A phenylalanine on one helix of MT1877, an uncharacterized protein from Mycobacterium tuberculosis, sat at the heart of the binding site, surrounded by side chains from two helices of a 76-residue minibinder. All structures and binding outcomes described here were computed, not measured.

Target sequence: MGEVRVVGIRVEQPQNQPVLLLREANGDRYLPIWIGQSEAAAIALEQQGVEPPRPLTHDLIRDLIAALGHSLKEVRIVDLQEGTFYADLIFDRNIKVSARPSDSVAIALRVGVPIYVEEAVLAQAGLLIPDESDEEATTAVREDEVEKFKEFLDSVSPDDFKAT

Starting binder: GRKKLSLEELKKKFGEDGFRIRLIFGDTPEGQEARDRFYDDLVELSENQDSLSDDEYWKRLYRAYRRFMYELRRAQ

In silico complex, binder last:
């Protein structure tokens, strides 16, 4: 289970499908998740610091959690089955609620809690993007980098994401 | 398994347009040129793979991918 950060929302053409882009906090993998328009807007508004005059759905959920006397501790993206990602909201008192990753991330950003992803999910759907540390012309290839790249290519399954 | 990948397997992993990498770096003319060069590198590697050890094949493939990422970052 590794921590991820929200990079932002991207739009996949030609269908203008919103994509939630997450990045490992301590690694080189990106995780794209296709999401709905309303959830994408909720994430984008929070990242921009836009405060609507009335609470939108995800603002209301944050307020309800607090009003009911509970606290959200973290969000976990726990599984990927047949192109569908699954997430859990993890609360105090060992309470766990299943949710879409899109809603989970929108809530996590509003509450200010960490987001985690299971290694198996990152292995299947993550995209390895090596850091900018090396230039092609001057750098010998390190064996550990090659091994990480092999593992990435062995595990990634790009076709699974078109089954929506 | 750490076997060499066929060109068709590589295309499947990376896609025709540089699989999902467009989502991260965007889609500029300079980025398209970098994707075209990477595809050419994959073709050349596949054509020569029988003359390479497994270790040398994987080093060349990773080097091509690393160059591709470097060019995409510069194209932004």
């Amino acid at each position: 289970m590794g921590e991820v950060r929200v990079v932002g929302i991207r739009v996949e053409q030609p269908q203008n499908q919103p994509v939630l882009l997450l990045r490992e906090a301590n690694g080189d993998r990106y995780l794209p998740i296709w999401i709905g328009q309303s959830e994408a807007a909720a994430i984008a508004l929070e990242q921009q610091g836009v405060e609507p005059p009335r609470p939108l759905t995800h603002d209301l959920i944050r307020d309800l959690i607090a009003a009911l006397g509970h606290s959200l501790k973290e969000v976990r993206i726990v599984d990927l089955q047949e192109g569908t990602f699954y997430a859990d909201l993890i609360f105090d008192r060992n309470i766990k609620v299943s949710a879409r990753p899109s809603d989970s991330v929108a809530i996590a950003l509003r509450v200010g809690v960490p987001i985690y992803v299971e290694e198996a999910v990152l292995a299947q759907a993550g995209l390895l993007i090596p850091d900018e540390s090396d230039e092609e012309a001057t750098t010998a290839v390190r064996e550990d980098e090659v091994e990480k790249f092999k593992e990435f290519l062995d595990s990634v399954s790009p076709d699974d994401f078109k089954a929506t | 398994g750490r076997k060499k990948l066929s060109l068709e397997e590589l295309k499947k992993k990376f896609g025709e347009d540089g699989f999902r990498i467009r989502l991260i770096f965007g889609d500029t003319p300079e980025g398209q040129e970098a994707r075209d060069r990477f595809y050419d590198d994959l073709v050349e590697l596949s054509e020569n793979q029988d003359s390479l050890s497994d270790d040398e094949y994987w080093k060349r493939l990773y080097r091509a991918y690393r160059r591709f990422m470097y060019e995409l970052r510069r194209a932004q």

That phenylalanine, target F149, met F14 from the binder's first helix and W58, L61, Y62 and Y65 from its third. The first helix also reached the target's strands, and both helices touched the loop around target I129. Each mutant carried one or two swaps in the binder and was compared with the baseline, the best design up to that point.

## Mutant 1: L61→W

When L61→W was introduced, the predicted complex with the target was far weaker. The leucine, in the third helix, had rested against target F149, whereas the mutant could not be placed on the target reliably. Tryptophan may have been too bulky for a spot already crowded with aromatic rings. The starting design remained the baseline.

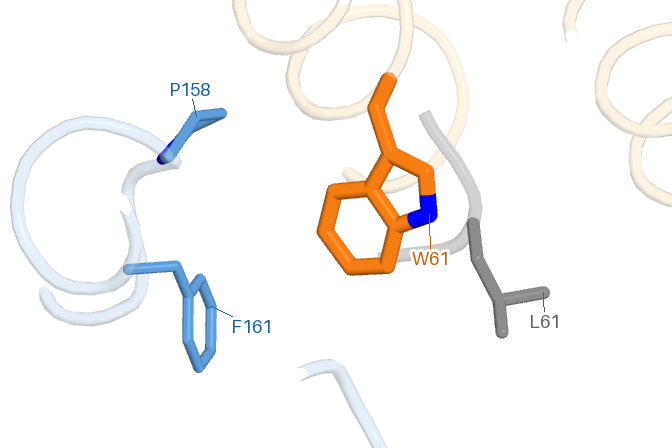
L61→W near target P158 and F161, with the old binder overlaid on the new pose, the old side chain gray, the new one orange and target residues blue. The close-ups each come from a single predicted structure, whose polar contacts are dashed; only those that persist from model to model count as bonds in the text.

## Mutant 2: R20→L

The R20→L variant's predicted engagement with the target intensified slightly. In the first helix, arginine had lain against target P32, W34, L127 and F161. Leucine kept P32 and W34 and exchanged the others for target P158. A nonpolar side chain plausibly suited these rings, although binder L23 lost touch with target W34. This mutant became the baseline.

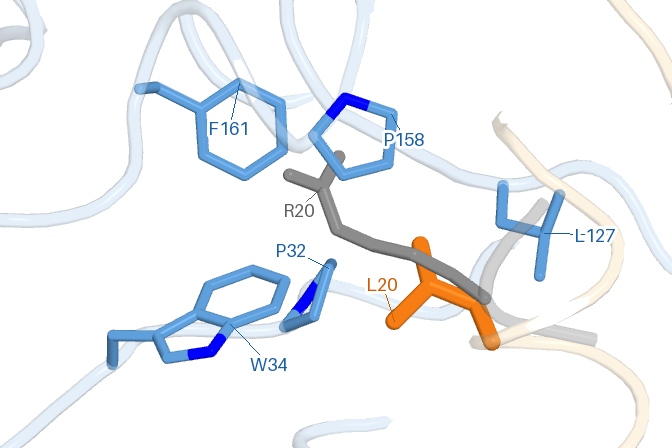
R20→L with target P32, W34, L127, P158 and F161.

## Mutant 3: M69→Y

Per the model, M69→Y lowered affinity for the target sharply. The third-helix methionine had fitted against I129 and P130 in the target's loop; with tyrosine, no dependable binding arrangement emerged. A flexible chain can presumably follow that loop more closely than a broad, rigid ring. Methionine stayed.

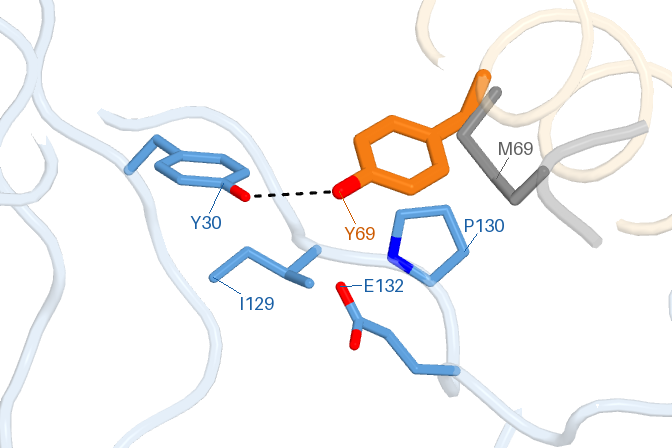
M69→Y with target Y30, I129, P130 and E132.

## Mutant 4: R63→Q

With R63→Q, the binder's modelled association with the target seemed to hold. Arginine, in the third helix, had hydrogen-bonded to the backbone of target T138 and T139 and leaned on V141. Glutamine preserved the T139 bond and the V141 contact, suggesting that a neutral hydrogen-bond donor could do much the same job. The baseline was unchanged.

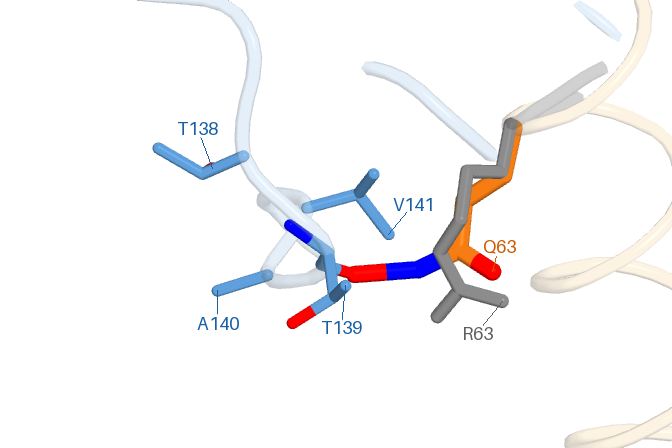
R63→Q with target T138, T139, A140 and V141.

## Mutant 5: K59→R

K59→R was predicted to leave complex formation essentially unaffected. Lysine and arginine each formed a salt bridge from the third helix to target E143, so either positive side chain appeared adequate. The baseline kept its lysine.

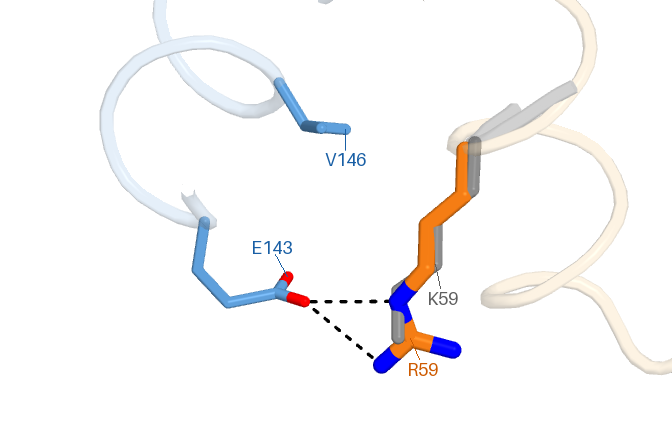
K59→R with target E143 and V146.

## Mutant 6: K13→Y and D55→S

Relative to the baseline, K13→Y with D55→S seemed to disfavor complex formation in the model. In the first helix, tyrosine retained lysine's contact with target L153, bonded to its backbone and reached P158 and F161. In the third, serine removed a negative charge close to target E143. Both changes looked reasonable, but binder L20 lost target W34 and P158. The decline could not be assigned to either swap, and neither was kept.

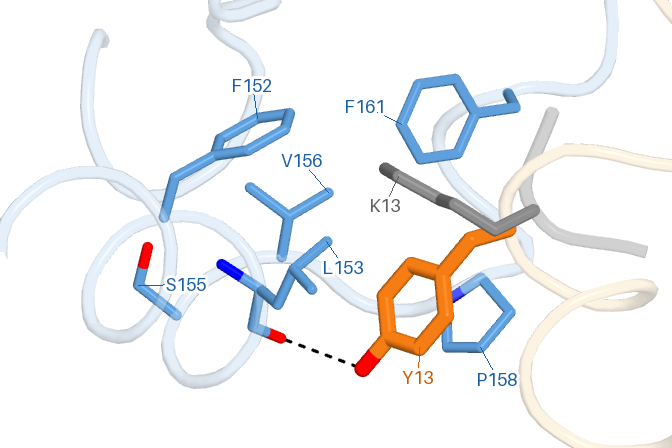
K13→Y with target L153, P158, F161 and their neighbors.

## Mutant 7: I24→W

When I24→W was introduced, the computed complex was weaker. The first-helix isoleucine had nestled among target L21, Y30 and I129. Tryptophan kept these and added L127, but binder F14 parted from target F149, and binder L20 from target W34 and P158. The larger side chain may have disturbed how the helix sat. The swap was dropped.

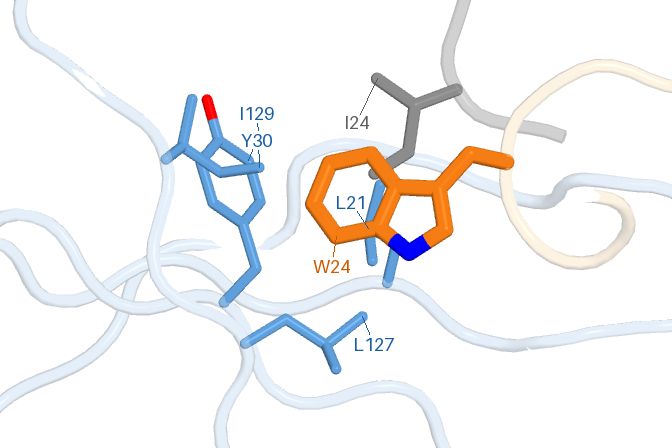
I24→W with target L21, Y30, L127 and I129.

## Mutant 8: D17→F

The D17→F variant's engagement with the target was predicted to intensify. Aspartate had placed a charge from the first helix against nonpolar target L127. Phenylalanine kept that contact and extended to target F152 and V156. Covering a hydrophobic patch with a ring likely served better than holding a water-loving carboxylate there. The new baseline carried F17 and L20.

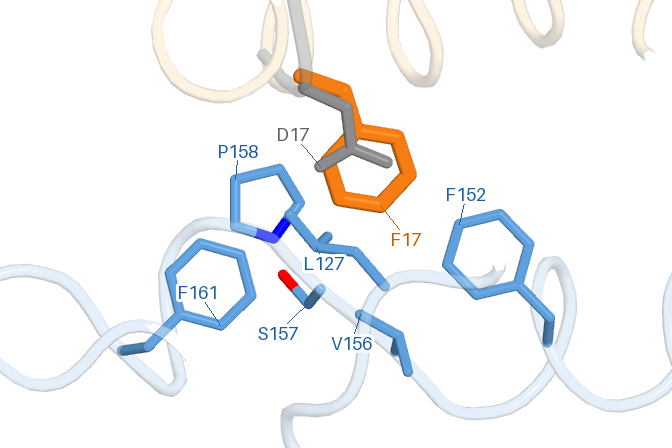
D17→F with target L127, F152, V156 and nearby residues.

## Mutant 9: L23→H

Per the model, L23→H probably lowered affinity for the target. From the first helix, leucine had spanned target strand residues R10, E12 and V19. Histidine still touched V19 and hydrogen-bonded to E12, but binder L20 lost target P32 and binder I24 lost target I129. The new bond may not have repaid the lost packing and the cost of shielding a polar ring from water. Leucine was retained.

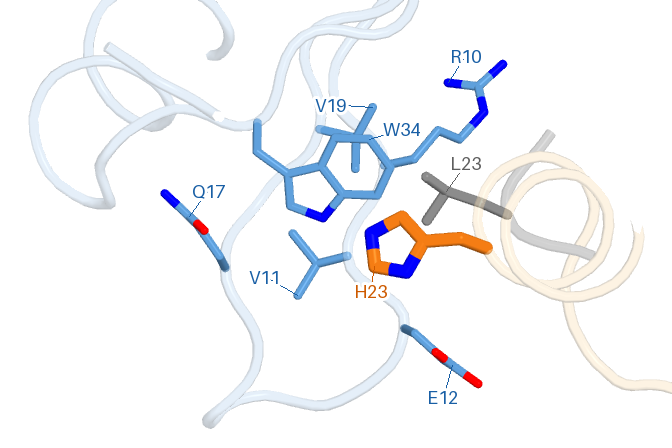
L23→H with target residues including R10, E12, V19 and W34.

## Mutant 10: Y70→N

With Y70→N, the computed association with the target seemed to deteriorate. Tyrosine, late in the third helix, had rested on target S133, while the shorter asparagine only grazed E132, S133, E135 and E136. Lost reach may have mattered, though this small local change did not fully explain the result. The swap was set aside.

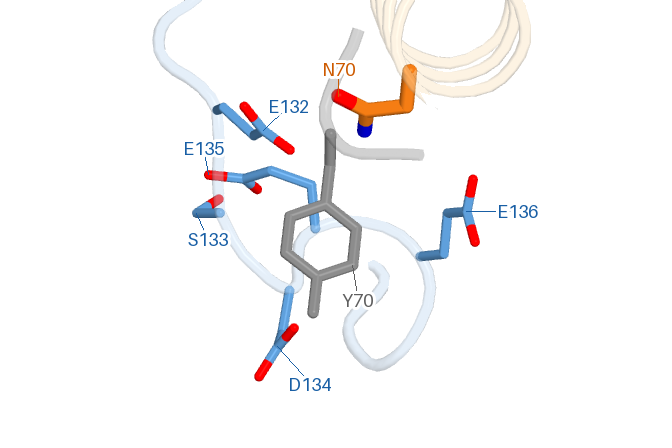
Y70→N with target E132 through E136.

## Mutant 11: L20→R and K59→R

Together, L20→R and K59→R were predicted to favor complex formation. The restored R20 kept leucine's contacts with target P32 and F161 and gave up W34. It also formed a salt bridge with target D159 and hydrogen bonds to the backbone of A125 and S157. Binder R59 maintained the bridge to target E143.

The contacts pointed toward position 20, but neither swap was tested alone alongside binder F17. Since leucine had been slightly preferred earlier, the best choice at 20 may depend on its neighbors. Both swaps entered the baseline.

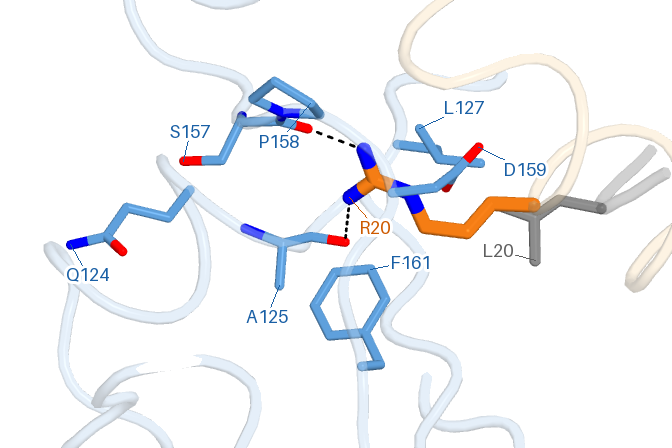
L20→R with target residues including A125, S157, D159 and F161.

## Mutant 12: K12→E and Y70→R

Relative to the baseline, K12→E with Y70→R seemed to leave predicted complex formation unaffected. Binder position 12, in the first helix, had no lasting target contact as either lysine or glutamate. At position 70, tyrosine had brushed target E132, and arginine skimmed E132 and A137. A level result could mean two harmless swaps or two that cancelled. Neither was adopted.

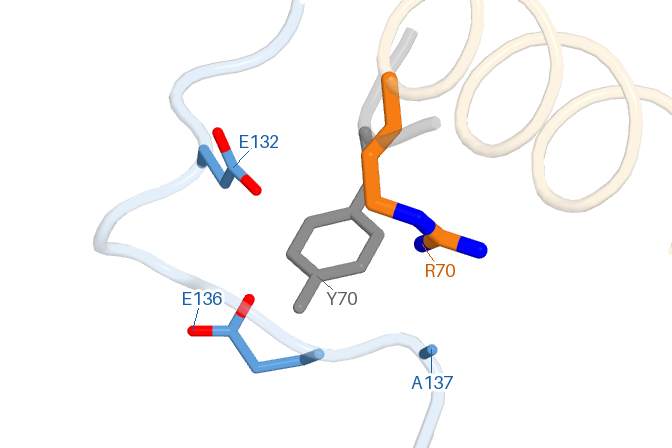
Y70→R with target E132, E136 and A137.

## Mutant 13: K12→E

When K12→E was introduced alone, the modelled complex was weaker. Again neither side chain held a steady contact, but binder F19 and R20 lost their polar links to target D159. Added negative charge may have been unwelcome near so acidic a target, and Y70→R may have offset it in the previous mutant. Lysine stayed.

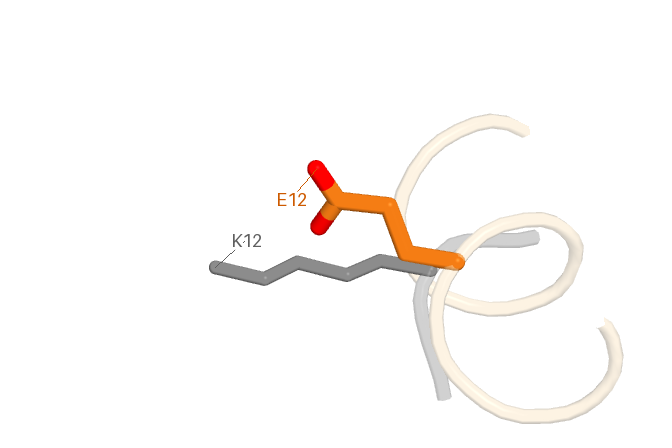
K12→E, with no target residue close enough to be drawn.

## Mutant 14: F17→L and R20→P

With both F17→L and R20→P, the variant's predicted engagement remained about steady. Leucine kept target F152 and V156 but lost L127 and L153. Proline touched target L127 and gave up arginine's salt bridge and hydrogen bonds. Proline also tends to strain helices, and the contacts did not explain why this pair was tolerated. The baseline kept F17 and R20.

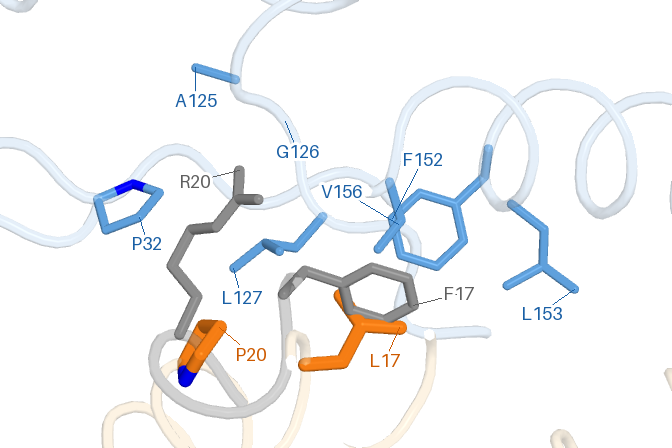
F17→L and R20→P with target residues including P32, L127, F152, L153 and V156.

## Mutant 15: I24→F

Per the model, I24→F greatly lowered affinity for the target. Isoleucine had contacted target L21, L127 and I129 in this baseline, and phenylalanine traded L127 for Y30. Along the helix, binder F19 and R20 lost hydrogen bonds to target D159 and S157, respectively. Both side chains are hydrophobic, so size and shape were the likelier cause. The swap was not kept.

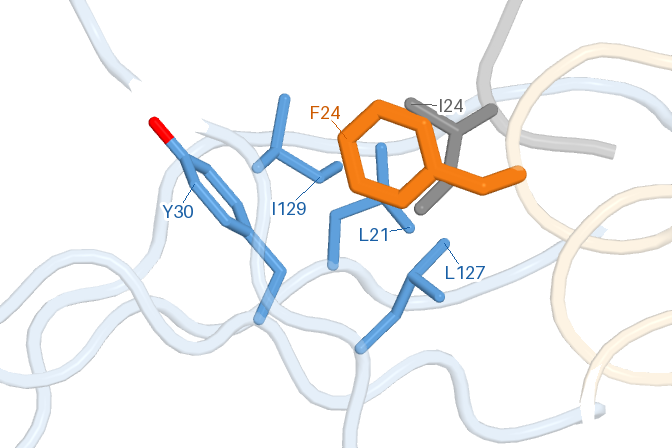
I24→F with target L21, Y30, L127 and I129.

## Mutant 16: I24→W

With I24→W, now on the baseline carrying F17, R20 and R59, predicted association deteriorated severely. Tryptophan kept target L21, L127 and I129 and added Y30, yet the same hydrogen bonds from binder F19 and R20 disappeared. As with the other aromatic swaps here, extra bulk seemed to be accommodated at the expense of contacts elsewhere. Isoleucine remained.

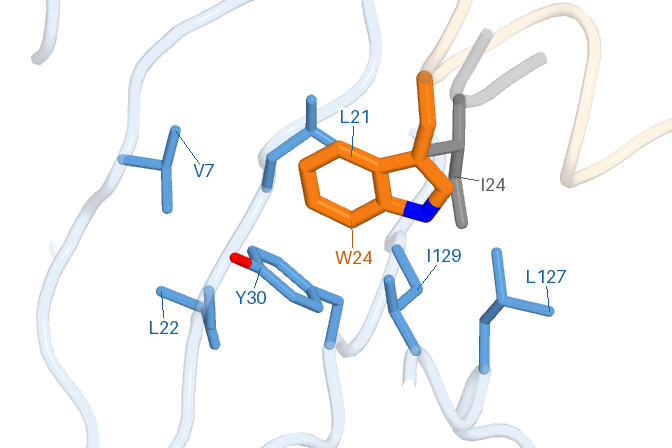
I24→W with target V7, L21, L22, Y30, L127 and I129.

## The resulting design

Mutant 11 was the best overall. It differed from the start only by D17→F and K59→R, yet its predicted binding was far better and its interface was modelled with confidence.

Final binder: GRKKLSLEELKKKFGEFGFRIRLIFGDTPEGQEARDRFYDDLVELSENQDSLSDDEYWRRLYRAYRRFMYELRRAQ

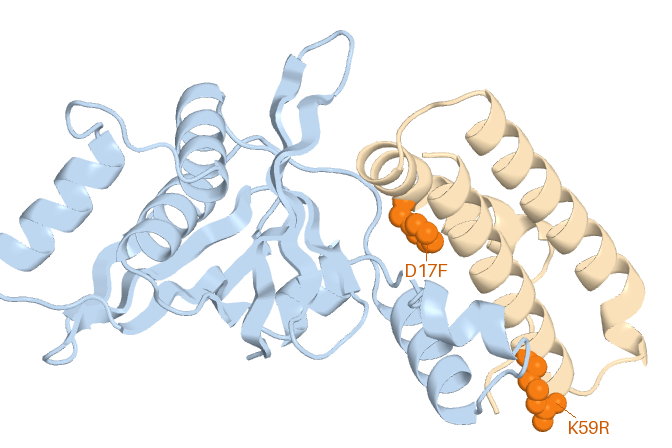
The final complex, with the target pale blue, the binder pale orange and the side chains that differ from the start as orange spheres.

The predictions favored a binder that covered the target's hydrophobic surface with well-sized side chains. Binder F14, W58, L61, Y62 and Y65 surrounded target F149, although only position 61 was varied. The clearest single gain came from phenylalanine at binder position 17, facing target L127, F152 and V156. Leucine at 23, isoleucine at 24 and methionine at 69 were preferred against the target's strands and loop.

Around that core, the favored design paired binder R2, R20, R59 and R73 with target D154, D159, E143 and E132, respectively. Lysine also served at 59 and glutamine at 63, while the preference at 20 depended on context. The predictions argued against large rings at binder positions 24, 61 and 69 above all, and also against histidine at 23, asparagine at 70, aspartate at 17 and an uncompensated negative charge at 12.